Our target was an XRE-family transcriptional regulator from Chitinophaga, or possibly one domain of it: MNIGKAIQTLRTKKNITQKELAEKIGITQTGLSYIETGVKHPSENSLEKIANALGSSVAFIKLASLDLDKDVPQDKRAEFDELFPDFVATMQRLLIN

The site was a stretch of helices and loops where leucines and phenylalanines lay among charged side chains. Facing it was an 85-residue minibinder, which began as: SQLTKDLLDKKQEIADLMSKRKNPLRSLAKELDAAVKEASDALAALKGAGGEEGDRLRSELTAGIFRAASVLEKAIMTFINSPSQ

The predicted pose of the binder on its target:
């Protein structure tokens, strides 16, 4: 999962700076930069604060973070694609809105 | 022996539970994906709508989208973590 990339995408789409988001959730701008670049994994509490500050949800950010090639076991990938055939397209549409 | 019979009964019980899990996950995933698409399309169609009715509709659609995302995330993680080695 690339949670940092999903956070960065949502933040920039809403025209919120790293400084503004960091201030809203009570961390340093450097700390947020480490989260967005994947240097540091956010705690569940931080992720909840980030989601709320972005007008989103933890579940939505986690869905947007999925890397199907890495997060879906290779022996389950064919069945995953059968169960969730429109997953990528759906996530892109949700990220746009 | 009774132990052998108990093990065979447990094996069948587990197979039945796995079959039920797979079927509900497939139906759930498709229904929720369709619901998420419908909500996303409706939200996009509401861009530019104004007034109190527009605000109420956006709030309801946003809540519905996040509710659908929560159930979908649970379904995906249940599938990824299920025992199927």

Nothing here was measured; every structure and binding effect was a computational prediction.

At the start, binder helix 2 ran along target residues E82 to L94, while helix 3 met the target's F60, L63, F80 and F84. Each mutant was made from the reference, meaning the best design so far, and compared with it. Position numbers will mean the binder, and named residues the target unless I say otherwise.

The way I read the prediction, F to R at position 79 with I to E at position 80 was a large loss for binding. On helix 3, the phenylalanine had rested against K76, E79, F80 and L83, and the isoleucine against V72. The mutant could not be placed reliably, perhaps because charges suited those greasy contacts poorly.

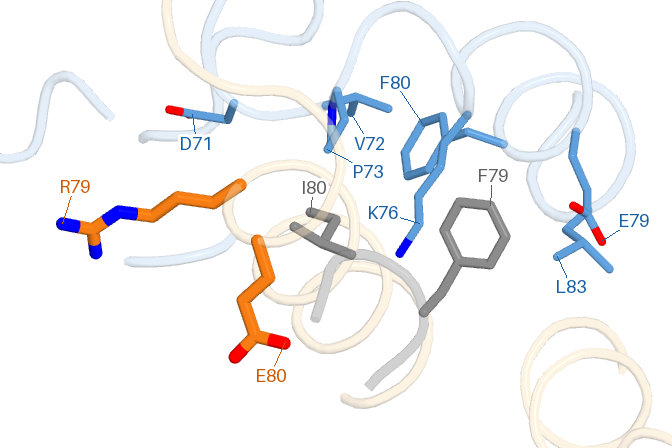
F to R at position 79 and I to E at position 80, overlaid on the earlier pose, with old side chains gray, new ones orange, and target residues including V72 and F80 blue. Each close-up shows one of several predicted models, with close polar atoms joined by dashes; some don't hold up in repeat predictions, and the text doesn't count them.

For E to H at position 73, the predicted consequence for complex formation was a loss. Histidine kept this helix 3 position against K62 and L63, but the binder shifted, and helix 2 lost packing on D86 and a salt bridge to R93. The cost may have arisen there.

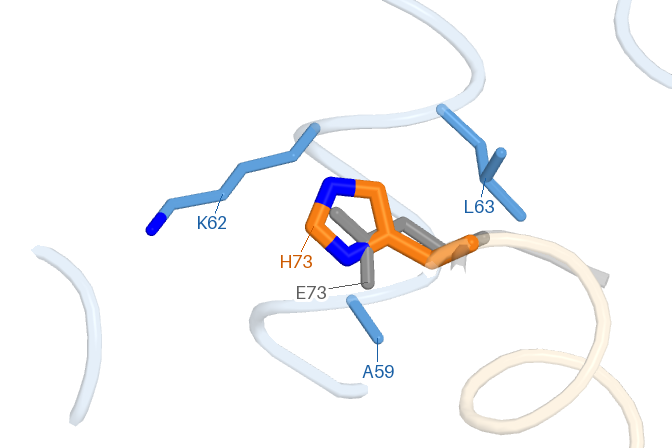
E to H at position 73, beside A59, K62 and L63.

Given K to Y at position 37 and I to Y at position 80, the mutant was expected to fall far short of the reference. The helix 2 lysine had formed a salt bridge with D86, which tyrosine cannot do, and a ring may have crowded V72. No trustworthy pose emerged to check either idea.

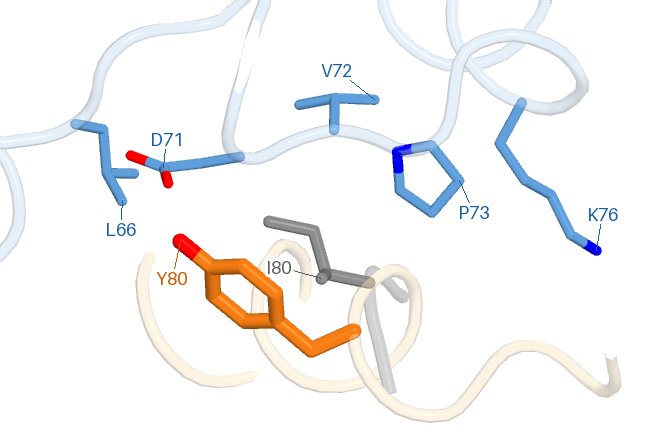
I to Y at position 80, near V72, P73 and K76.

The computed effect of K to M at position 37 with I to R at position 80 was a large reduction in binding. Again the pose was uncertain. Losing the charge facing D86, the compact hydrophobe facing V72, or both could have been responsible.

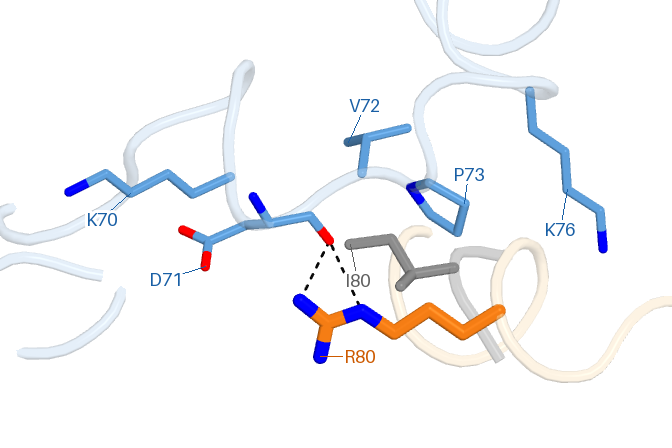
I to R at position 80, near D71, V72 and K76.

At a glance, A to F at position 69 seemed to help predicted binding. The helix 3 alanine had only grazed the target, whereas phenylalanine reached F60, L63, M91 and L94, probably filling a vacant hydrophobic hollow. This mutant became the reference.

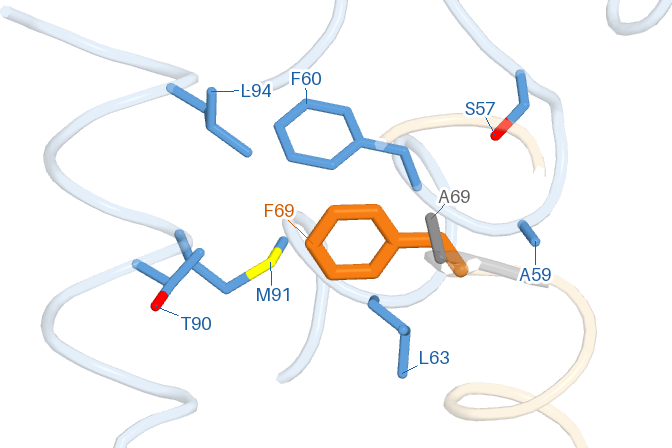
A to F at position 69, among F60, L63, M91 and L94.

With K to L at position 30 and S to V at position 40, the binder was predicted to hold the target less avidly. On helix 2, leucine stayed at the fringe near E82 and L83, while valine firmed up a marginal contact with L94. Elsewhere, position 75 lost F84, but the contacts gave no clear explanation.

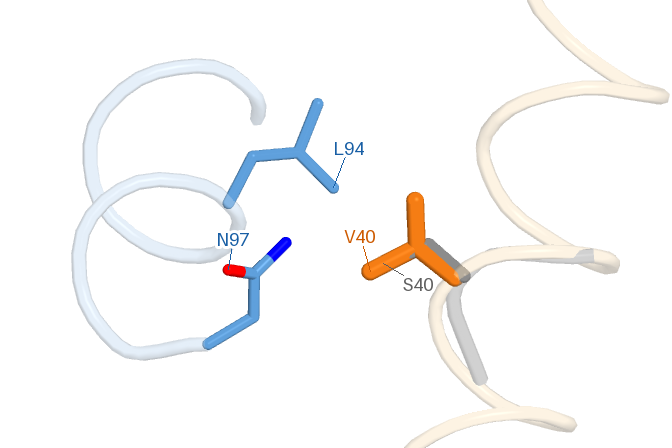
S to V at position 40, near L94 and N97, with the old binder overlaid on the new pose.

As I saw it, F to D at position 66 with F to V at position 69 was a loss for modelled binding. The first ring had lain against S56 and F60; aspartate merely brushed S57. Valine kept F60 and L94 but missed L63 and M91, and the pose moved. Both plausibly reduced the hydrophobic surface buried by helix 3.

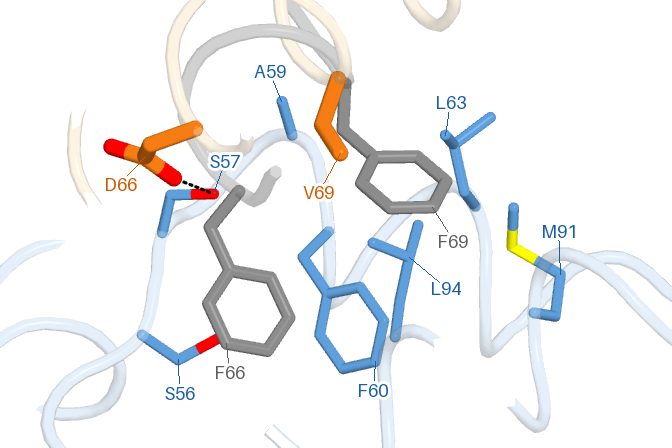
F to D at position 66 and F to V at position 69, near S57, F60 and L94.

For I to L at position 76, the computed consequence was a large loss in complex formation. Isoleucine had nestled among L63, F80, F84 and F87, and its isomer yielded no dependable pose. Since both are similarly greasy, I inferred that shape mattered here: isoleucine branches next to the backbone, leucine one carbon farther out.

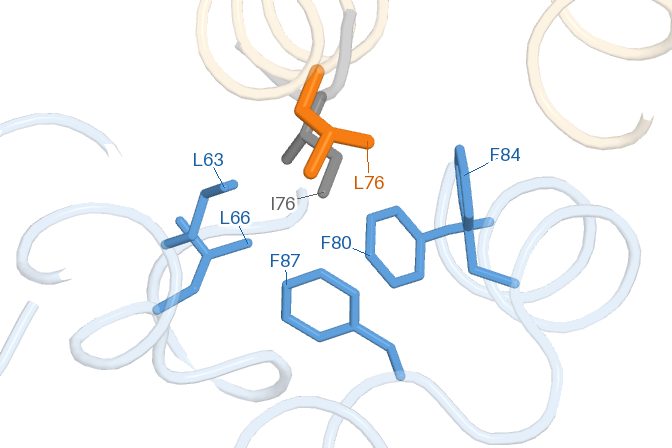
I to L at position 76, among L63, F80, F84 and F87.

Given F to E at position 66 and F to S at position 79, binding was expected to fall well below that of the reference. One ring had covered S56 and F60, the other F80 and L83. With both turned polar, the binder had no convincing placement, presumably for want of those anchors.

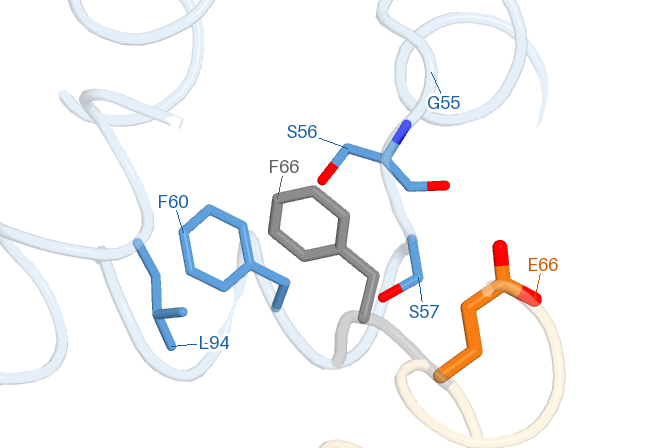
F to E at position 66, near S56, S57 and F60.

Judged against the reference, the predicted effect of F to L at position 66 with M to R at position 77 was a reduction in binding. Leucine touched S56 and S57 but not F60, and the pose shifted. Arginine, replacing a helix 3 methionine that had skimmed L66, brought its charge near K62 and may have been repelled.

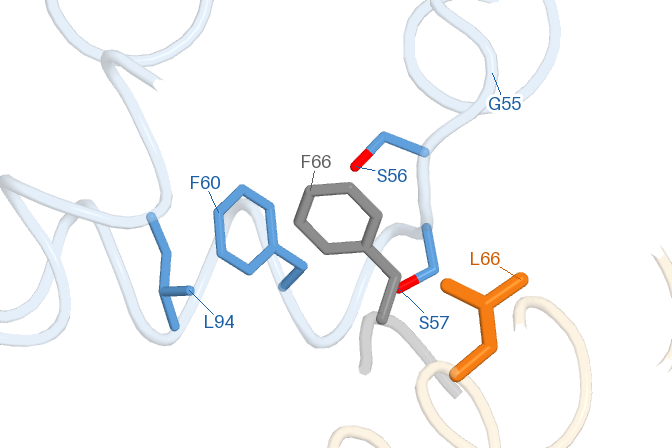
F to L at position 66, near S56, S57 and F60.

On a quick pass, K to P at position 22 with E to H at position 73 seemed to help predicted binding greatly. Position 22, in a loop, made no lasting target contact before or after, and position 73 traded A59 for K62 while keeping L63. The larger change was in the pose: helix 2 lost contacts with E79, L83 and F84, while helix 1 gained packing on R93 and L94 and a salt bridge to R93.

Proline restricts the backbone and might have favored this arrangement. However, it was never tried alone, and the histidine had hurt in an earlier background, so I could credit only the pair. Both were carried into the new reference.

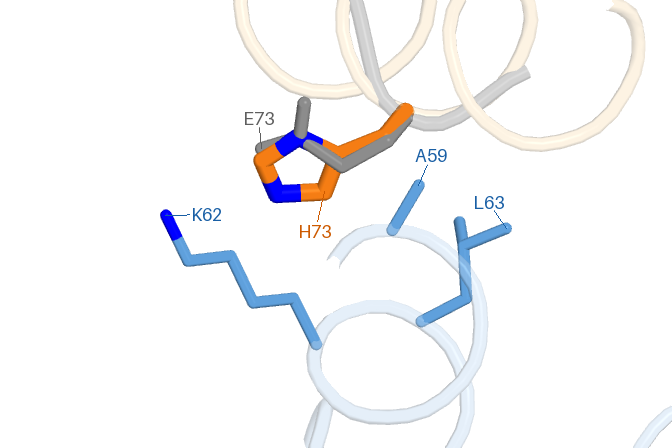
E to H at position 73, with A59, K62 and L63.

With F to G at position 66 and F to I at position 79, the modelled binder held on far less avidly. Glycine gave up the packing on S56 and S57. Isoleucine retained E79, L83 and F84 but lost F80 and K76, including a backbone hydrogen bond to the latter. Either loss could have mattered.

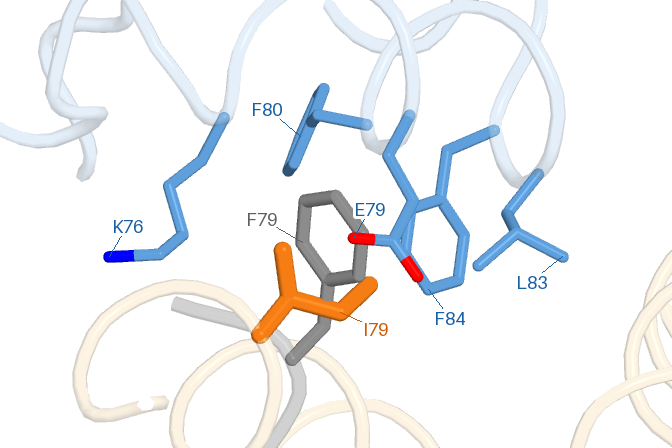
F to I at position 79, near K76, F80 and L83.

To my eye, F to L at position 79 was a large loss for predicted binding. Leucine still met E79, F80 and L83, but no longer K76 or F84. This substitution stood alone, and it suggested that the position needed the ring's breadth as well as its hydrophobicity.

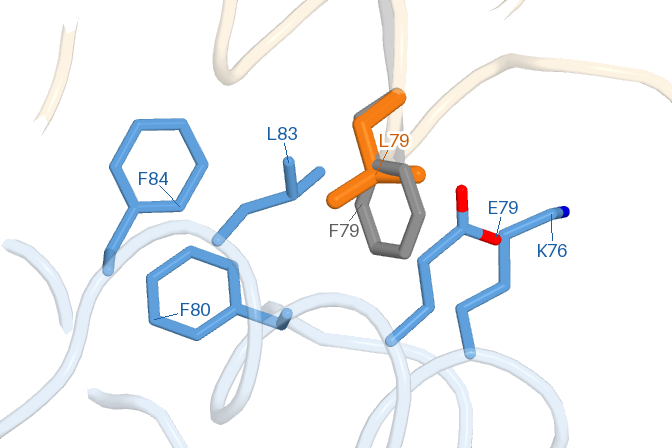
F to L at position 79, near K76, F80 and F84.

For F to K at position 66, the modelled consequence for the complex was a large loss. Lysine kept S57 and lost S56, a small change for so big an effect. Perhaps a flexible, charged chain covered this target loop less well than a flat ring.

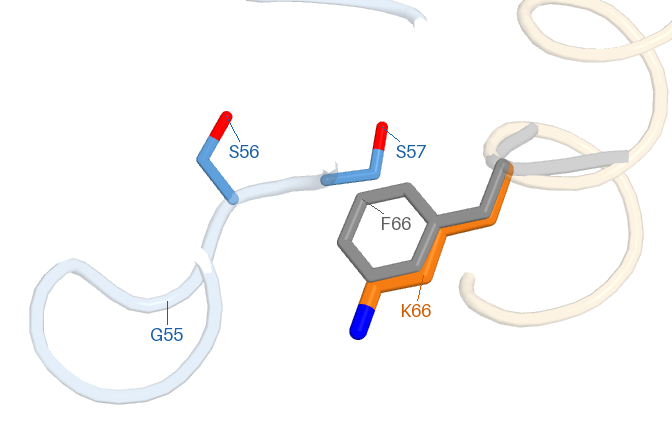
F to K at position 66, beside G55, S56 and S57.

Given R to D at position 21 and L to W at position 25, the mutant was expected to bind far more weakly than the reference. The loop arginine had paired with E79 and leaned on L83; aspartate did neither. Tryptophan, replacing a peripheral helix 2 leucine, reached F84, P85, F87 and T90, but the binder moved and helix 1 lost contacts with R93 and L94. The local gain apparently came at the expense of the wider interface.

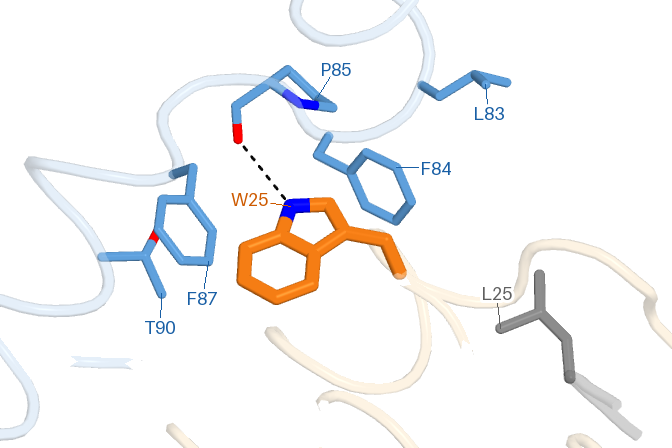
L to W at position 25, near F84, P85 and F87, with the old binder overlaid on the new pose.

The computed effect of K to L at position 11 with R to E at position 67 was an improvement in binding. Neither position, on helices 1 and 3 respectively, steadily touched the target before or after, yet packing appeared between position 10 and D86, position 13 and P85, and position 69 and A59. The benefit was presumably indirect, and this mutant became the reference.

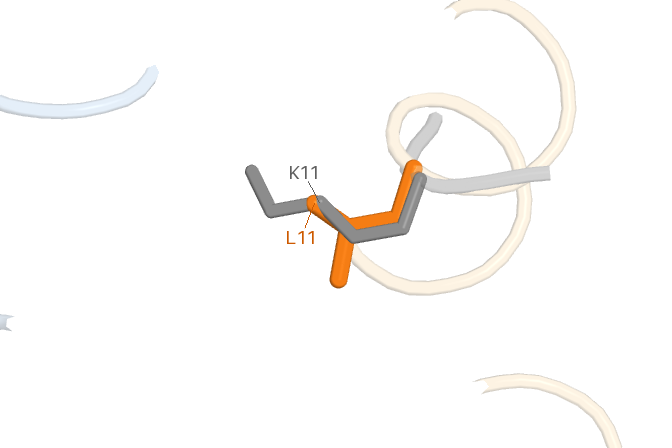
K to L at position 11, with no target residue near enough to draw.

At first look, L to M at position 3 with E to R at position 60 seemed about neutral for predicted binding. Methionine on helix 1 kept R93 and N97 while letting go of L94, and position 60 on helix 3 stayed out of the interface. The reference was unchanged.

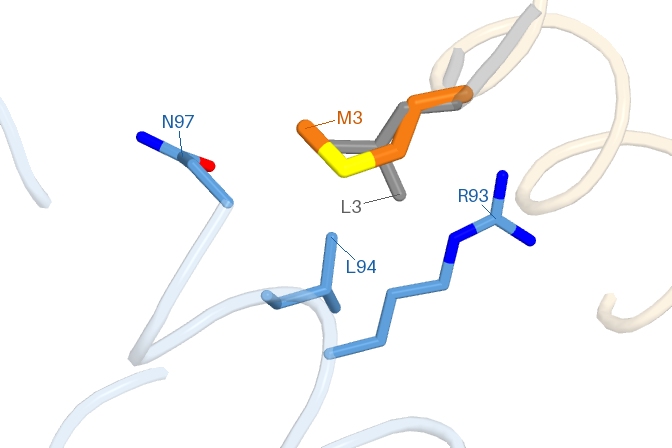
L to M at position 3, near R93, L94 and N97.

With L to I at position 72 and I to T at position 76, the binder was expected to bind far less avidly. Position 72 kept L63 but lost F84. Position 76 had touched L66, F80, F84 and F87, and threonine retained only F80, probably being too small and polar for that cluster.

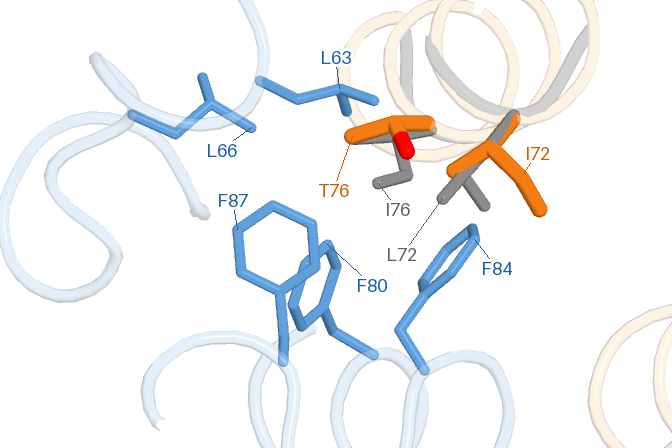
L to I at position 72 and I to T at position 76, among L63, F80, F84 and F87.

The best design overall therefore carried K to L at position 11, K to P at position 22, R to E at position 67, A to F at position 69 and E to H at position 73. It was predicted to bind far better than the start, with a confidently modelled interface, and its sequence was: SQLTKDLLDKLQEIADLMSKRPNPLRSLAKELDAAVKEASDALAALKGAGGEEGDRLRSELTAGIFEAFSVLHKAIMTFINSPSQ

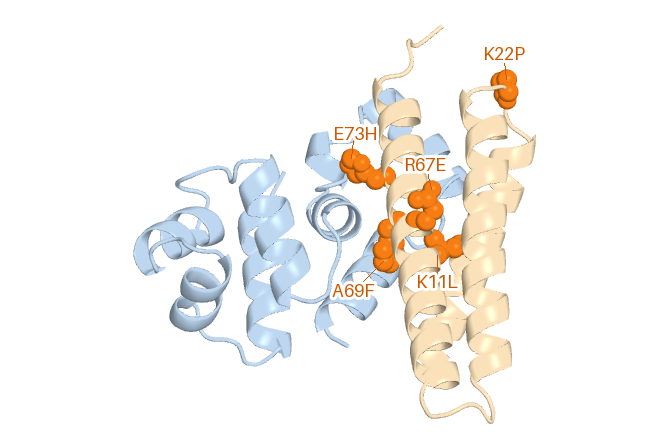
The final complex, with the target pale blue, the binder pale orange and the substituted side chains as orange spheres.

So what did this target want? The predictions favored a hydrophobic face on helix 3: phenylalanine at position 66 against S56 and S57, another at 69 against F60 and L63, isoleucine at 76 among the target's aromatic rings, and phenylalanine at 79 spanning K76 to F84. Leucine at 72 and isoleucine at 80 completed that face, although neither was changed alone.

Around it, the favored pose used helix 1 and the following loop, with aspartate at position 6 pairing with R93, lysine at 10 with D86, and arginine at 21 with E79. Proline at 22 with histidine at 73, and leucine at 11 with glutamate at 67, were supported only as pairs. The predictions argued against shrinking the hydrophobic anchors or making them polar, against trading existing contacts for a bulky new one, and against assuming that leucine could stand in at position 76 or 79.